An aspartate on a helix, next to a patch of nonpolar side chains and just ahead of a loop, is the most distinctive residue of this site. The target is a Holdemania protein containing a putative MazG NTP pyrophosphohydrolase catalytic core domain, and the binder is a nanobody.

Target sequence: MASFKSNTQIPLDIDGHQFVIDGISKTVMTAVQVITKRSAELVDRKIDANNSVQLLEQVDDMAAICKDFLISILGLVGYEELMSDRVDDVAYLSDVCQYILQEITAAKTARINRMMGRS

Starting nanobody: QVQLVESGGGSAQPGGSLRLSCAVSGSFYDLLALGWFRQAPGKQRELVARIISFVDIPNYADSVKGRFTISRDNGWNTVYLQSNSLKPEDSAVYYCNVRVIGAEPLEEEDYWGQGTQVTVSS

A model of the two together, with the target as the first chain:
């Protein structure tokens, strides 16, 4: 008897840490919608970059947006494992978010292509 | 200072496709977003699609979602808009836009291309 398993799982390798996420789960789809909305709102917000308080707040908000996405995707335990030997660094957090978002997009594209008979 | 050069506009029939390109050059402290807005006669300029740089995520207007695809090169020097399933409502002047933190002074600035006409026959 043949079995069918849904191919919605996305393996991730982040600096040697292994995770598996469900690319079509409500949690993952909601997290993608939230980071999209929050990042768009942040970019639309006017700041005076010469005001060091506002510039630091912008950087903190970018880091918070990325951190919240990673916690939503990996869970708090997964996030803490990833960050166990790091300080909060907006450049690293944004890079990891970009990687995960690219993997979610690639998996979605691959699924559509298989459904339509493309490679 | 930033310069933007759009290309790829023109005429299409309903259901057709056009690919817009925008070359970005100049200097700035940080890139925040890169993409496309459009303006039809008598209407306000509206977002079509942009990429938000720190997360590398596309942000689409509802009216083009599923029909248009924004992409970029690896160096963030060129942004593309693949415009499929075109409708007469898509007829407008399309403007490349980049939002940056400028290098001197350090403040948020929007730069705009001169625009490229897209005309979809009715």
């Amino acid at each position: 008897m043949a079995s069918f398993k849904s191919n919605t799982q996305i393996p991730l390798d982040i600096d040697g840490h292994q995770f598996v996420i469900d690319g079509i789960s409500k949690t993952v789809m909601t997290a993608v919608q939230v980071i999209t909305k929050r990042s768009a709102e942040l970019v639309d917000r006017k700041i005076d970059a010469n005001n060091s308080v506002q510039l630091l707040e912008q950087v903190d908000d970018m880091a918070a947006i990325c951190k919240d996405f990673l916690i939503s995707i990996l869970g708090l335990v997964g996030y803490e494992e990833l960050m166990s030997d790091r300080v909060d660094d907006v450049a690293y957090l944004s890079d990891v978010c970009q990687y995960i978002l690219q993997e979610i997009t690639a998996a979605k594209t691959a699924r559509i292509n298989r459904m339509m008979g493309r490679s | 200072q930033v310069q933007l050069v759009e290309s790829g506009g023109g005429s299409a029939q309903p259901g057709g496709s056009l690919r817009l390109s925008c070359a970005v050059s100049g200097s700035f402290y940080d890139l925040l977003a890169l993409g496309w807005f459009r303006q039809a006669p008598g209407k306000q300029r509206e977002l079509v699609a942009r990429i938000i740089s720190f997360v590398d995520i596309p942000n689409y207007a509802d009216s083009v979602k599923g029909r248009f695809t924004i992409s970029r090169d690896n160096g963030w020097n060129t942004v593309y808009l693949q415009s499929n399933s075109l409708k007469p409502e898509d007829s407008a002047v399309y403007y490349c836009n980049v939002r940056v933190i400028g290098a001197e002074p350090l403040e948020e600035e929007d730069y705009w291309g001169q625009g490229t006409q897209v005309t979809v026959s009715s």

Numbering is sequential along each chain, without an antibody scheme. The aspartate is target Asp44, which begins in a salt bridge with binder Arg50. The rest of CDR2 lies against the target's helices, while CDR3 reaches the loop. All structures here are modeled, so every effect on binding is a prediction rather than a measurement. Each design is compared with the parent, the best sequence so far.

## Design 1

Ile52Leu + Ser53Leu is expected to reduce affinity. Binder Leu52 covers target Ser39, Ala40 and Val43 as isoleucine does, but Leu53 only grazes target Gln98, and its backbone hydrogen bond there is gone. That loss may contribute, though neither replacement is tested alone.

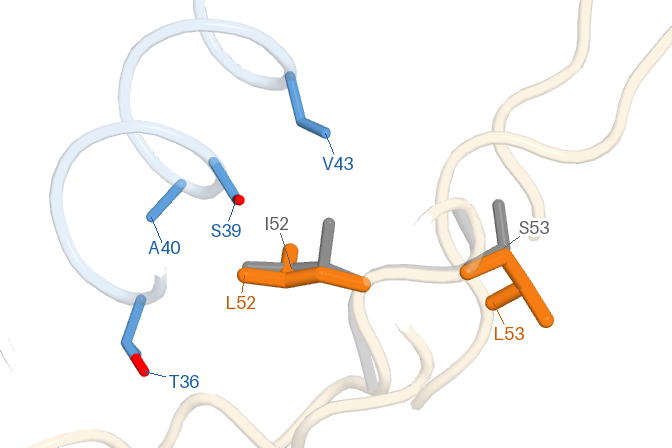
Ile52Leu + Ser53Leu near target Ser39, Ala40 and Val43, with old side chains gray, new ones orange and target residues blue. These views use one predicted model apiece and draw its polar contacts as dashes; the description keeps to bonds found in a majority of the models.

## Design 2

With Arg50His + Ile57Leu, affinity is expected to fall sharply, and the model cannot place the nanobody reliably. Histidine is shorter than arginine and mostly uncharged, so it probably cannot sustain the salt bridge to target Asp44. Leucine is the milder change for the spot beside target Ile35, Thr36 and Leu101.

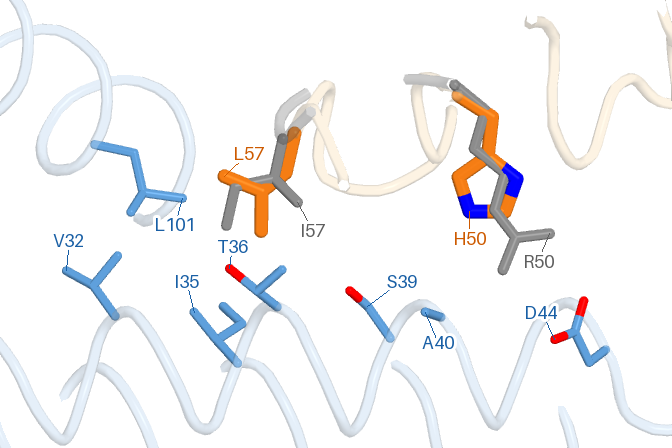
Arg50His + Ile57Leu beside target Ile35, Thr36, Asp44 and Leu101.

## Design 3

Tyr29Leu + Ile57Leu + Glu108Ala is expected to enhance affinity, and this design becomes the parent. Binder residue 29 makes no lasting contact in either form, and Leu57 keeps isoleucine's partners. Ala108 still rests on target Ile47 and adds a hydrogen bond between their backbones.

Binder Arg99 also gains a bond to the target's Arg45 backbone, Phe54 bonds to target Ser94, and Leu106 meets target Leu55. CDR3 may sit better against the loop, but the credit is shared. Tolerance of Leu57 here points to His50 as the problem in design 2.

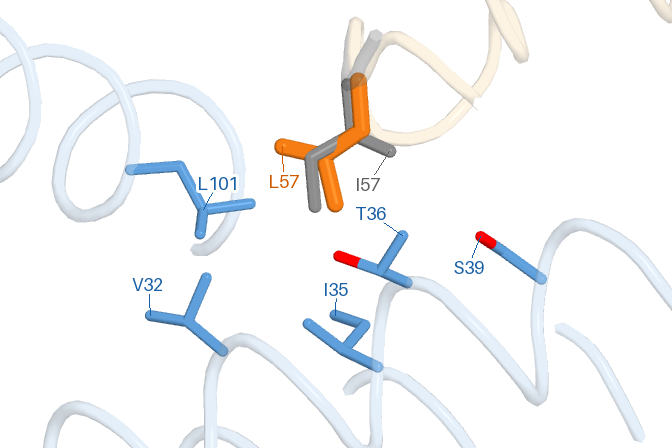
Ile57Leu among target Ile35, Thr36 and Leu101.

## Design 4

Leu57Ile is expected to leave affinity about the same, so the parent keeps leucine. Both isomers cover target Ile35, Thr36 and Leu101, and losing the bond from binder Phe54 to target Ser94 has no evident cost. The preceding gain therefore likely comes from position 29, position 108 or both.

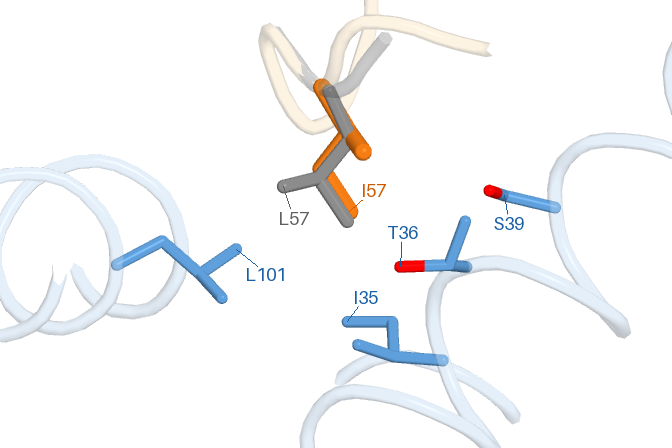
Leu57Ile next to target Ile35, Thr36 and Leu101.

## Design 5

Arg50Tyr + Asn59Phe is expected to reduce affinity greatly. Binder Tyr50 retains the hydrogen bond to the target's Ala40 backbone, but offers Asp44 only a neutral hydrogen bond in place of the salt bridge. Phe59 touches target Ala40 as asparagine does, while binder Leu32 leaves target Val43. Together with design 2, this suggests that position 50 needs its positive charge, although both designs carry a second replacement.

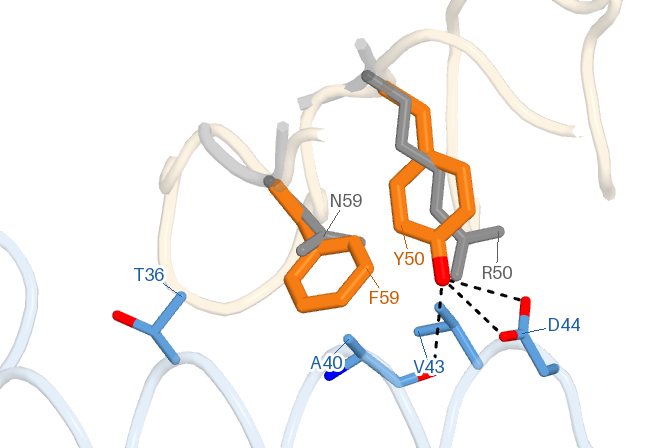
Arg50Tyr + Asn59Phe facing target Ala40, Val43 and Asp44.

## Design 6

A reduction in affinity is expected from Ile101Leu. Binder Ile101 only brushes target Ile47, whereas leucine settles against target Leu55. Meanwhile binder Phe54 loses target Leu42 and Ser94, and Glu107 loses target Asp48. The altered branching may shift the fit enough to outweigh the new contact.

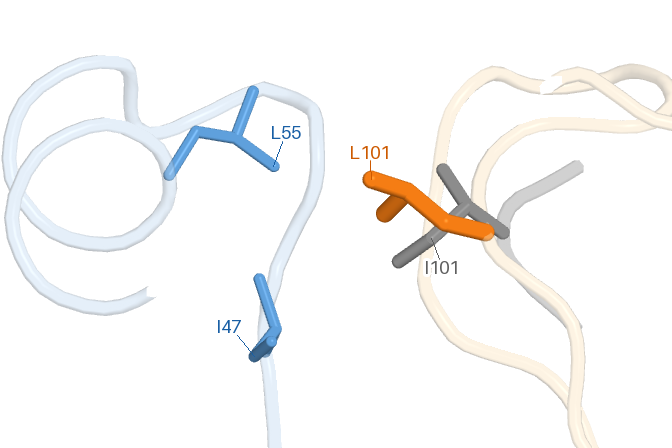
Ile101Leu near target Ile47 and Leu55.

## Design 7

Asp30Arg is expected to enhance affinity and is carried into the parent. The aspartate in CDR1 has no stable partner, but the longer arginine hydrogen-bonds to target Gln58. A positive charge may also suit this acidic helix better. Binder Phe54 gains contact with target Val43, and Arg99 with target Asp44. The bond from binder Ser53 to target Gln98 disappears, so its loss alone is unlikely to explain design 1.

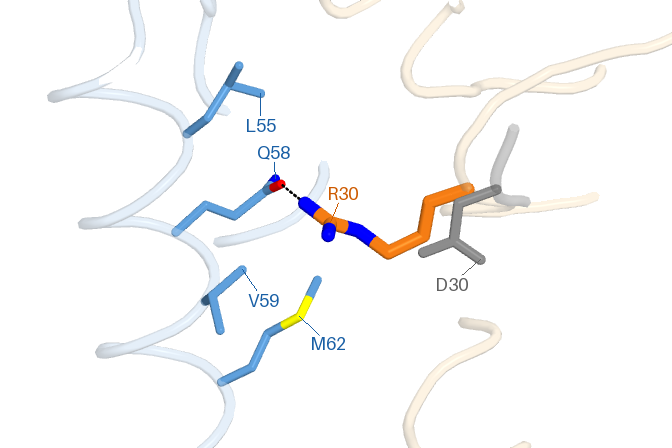
Asp30Arg alongside target Leu55, Gln58, Val59 and Met62.

## Design 8

For Pro105Ser, little change in affinity is expected, and the parent stands. Serine largely gives up proline's contact with target Ala49, while binder Glu107 picks up a hydrogen bond to that alanine's backbone. The two effects may cancel.

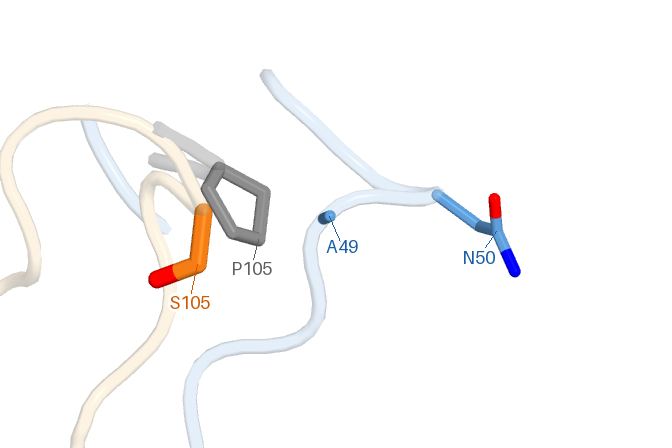
Pro105Ser by target Ala49 and Asn50.

## Design 9

Glu107Asn + Ala108Asp is expected to have no clear effect on affinity and is not kept. Both binder positions let go of the target loop, giving up Ile47, Asp48 and Ala49. Binder Leu29 and Arg30 now engage target Leu55, which may compensate. The Ile47 backbone bond from design 3 appears dispensable in this pose.

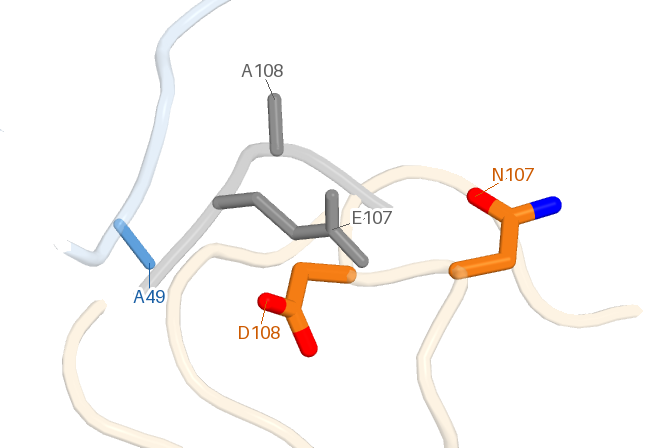
Glu107Asn + Ala108Asp near target Ala49, with the old binder laid onto the new pose.

## Design 10

Arg30Asn + Leu57Ile + Glu107Val is expected to reduce affinity. Binder Asn30 makes no bond to target Gln58, and the Phe54 and Arg99 contacts that arrived with arginine vanish. Ile57 keeps leucine's partners, and Val107 touches target Ala49 but no longer Asp48. Since Leu57Ile is neutral alone, the shorter side chain at 30 is a likely cause, though Val107 may contribute.

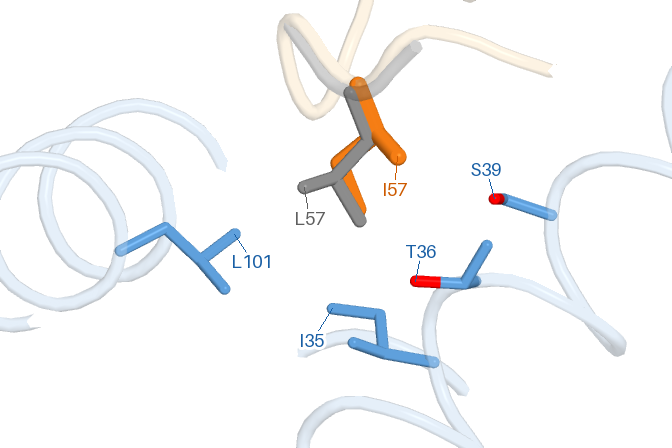
Leu57Ile against target Ile35, Thr36 and Leu101.

## Design 11

Leu57Asn + Arg99Val is expected to reduce affinity severely, and no dependable binding mode emerges. Asparagine brings a polar amide to the nonpolar spot by target Ile35 and Leu101. Valine cannot supply arginine's side-chain hydrogen bonds to the target backbone at Val43 and Arg45. Either loss could be responsible.

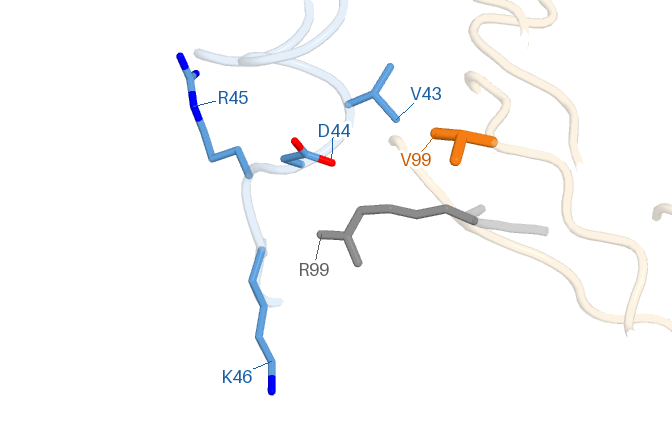
Arg99Val beside target Val43, Asp44, Arg45 and Lys46.

## Design 12

A large drop in affinity is expected for Leu32Ile + Pro105Leu. Binder Ile32 still touches target Val43, but Leu105 loses target Ala49. Binder Arg30 also parts from target Gln58, Phe54 from Val43 and Arg99 from Asp44. Serine is tolerated at 105, so the cause may be leucine's bulk there or a CDR1 shift from the β-branched Ile32.

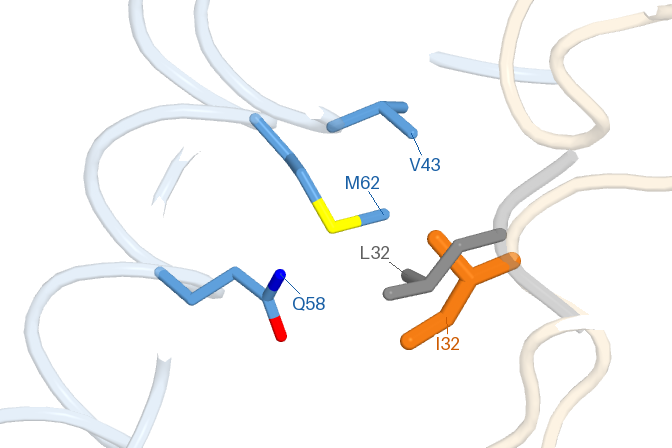
Leu32Ile near target Val43, Gln58 and Met62.

## Design 13

Val55Leu + Leu106Ile is expected to enhance affinity, giving a new parent. Binder Leu55 keeps valine's contact with target Ile35, and its extra carbon may fill that space better. Binder Ile106 stays on the target's own Leu55 and adds backbone hydrogen bonding to target Asn50. Binder Asn59 reaches target Thr36, while Ile52 and Phe54 give up some packing. The two replacements cannot be credited separately.

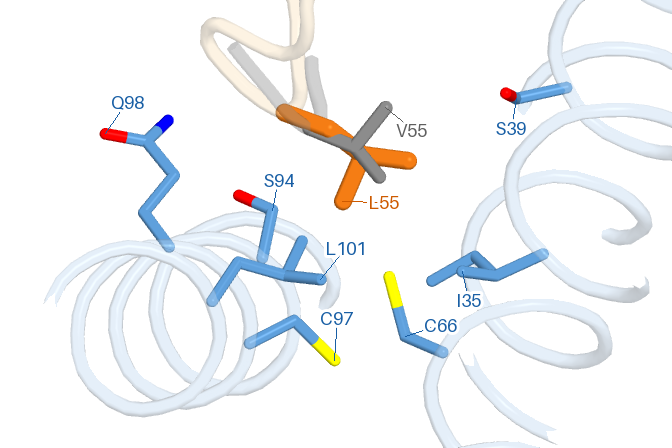
Val55Leu among target Ile35, Ser94, Gln98 and Leu101.

## Design 14

Pro58Leu is expected to reduce affinity. Neither binder side chain does more than skim target Thr36, so direct contacts do not explain the result. Proline may help hold CDR2 in shape. Farther away, binder Ile106 loses its bonding to target Asn50.

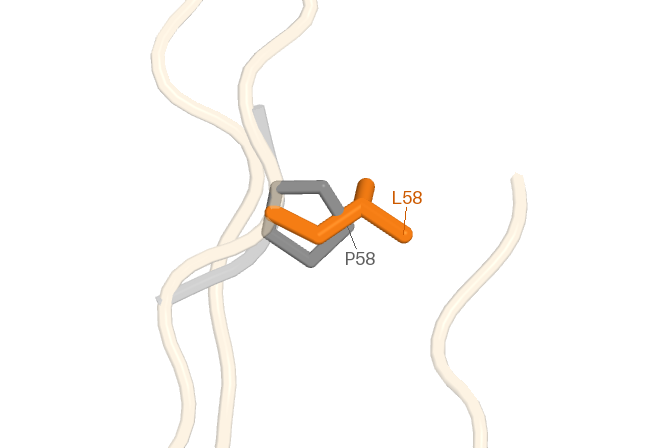
Pro58Leu, with no target residue close enough to be drawn.

## Design 15

On this parent too, Leu57Ile is expected to leave affinity essentially unchanged, and leucine stays. Isoleucine keeps target Thr36 and Leu101 but loses Ile35, and binder Asn59 slips off Thr36. Either branched nonpolar side chain seems adequate.

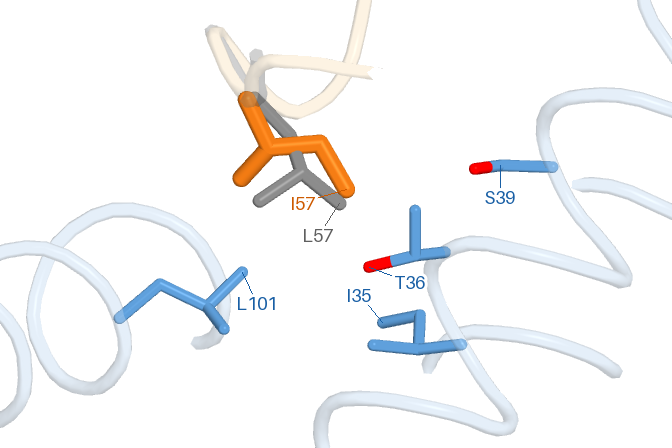
Leu57Ile beside target Ile35, Thr36 and Leu101.

## Design 16

Affinity is expected to hold steady with Ile106Arg, which is not adopted. Arginine still lies against target Leu55, presumably through its aliphatic stem, but the bonding to target Asn50 is lost. Binder Ile101 gains target Ile47, and Glu107 approaches the like-charged target Asp48. The Asn50 bonding thus seems optional and is a doubtful explanation for designs 13 and 14.

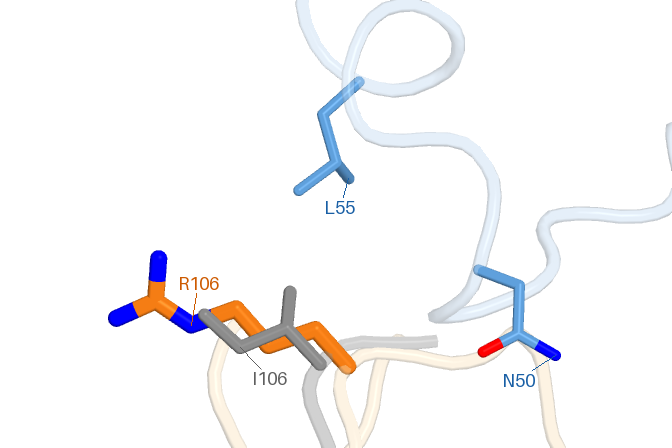
Ile106Arg next to target Asn50 and Leu55.

## What the target favors

Design 13 is the best overall. It carries Tyr29Leu + Asp30Arg + Val55Leu + Ile57Leu + Leu106Ile + Glu108Ala, has a confidently modeled interface, and is expected to enhance affinity greatly over the start.

Final nanobody: QVQLVESGGGSAQPGGSLRLSCAVSGSFLRLLALGWFRQAPGKQRELVARIISFLDLPNYADSVKGRFTISRDNGWNTVYLQSNSLKPEDSAVYYCNVRVIGAEPIEAEDYWGQGTQVTVSS

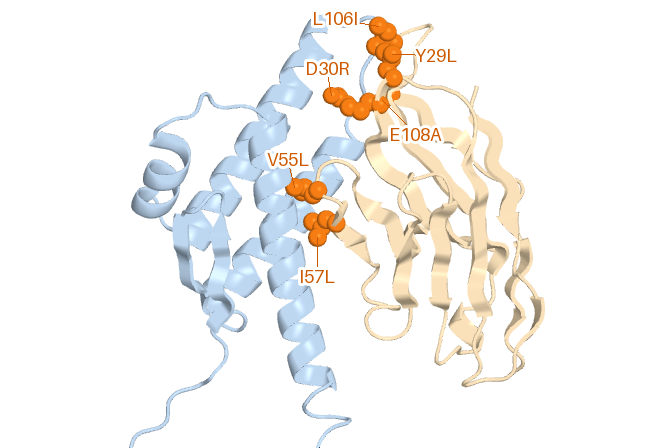
The final complex, with the target pale blue, the binder pale orange and side chains that differ from the start as orange spheres.

The predictions favor arginine at three binder positions: 50 for the salt bridge to target Asp44, 99 for the target backbone from Val43 to Arg45, and 30 for target Gln58. Only Arg30 is supported by a single replacement.

They also favor a nonpolar CDR2, with leucine at 55 against target Ile35 and leucine or isoleucine at 57 against target Thr36 and Leu101. Binder Phe54, never replaced, rests on target Ser39, Met62 and Cys66. Binder positions 106 to 108 tolerate polar or charged side chains in the designs that try them.

The predictions argue against removing these arginines, or putting leucine at binder positions 58 or 101. Asparagine at 57, isoleucine at 32 and leucine at 52, 53 or 105 are also suspect, though each is seen only in combination.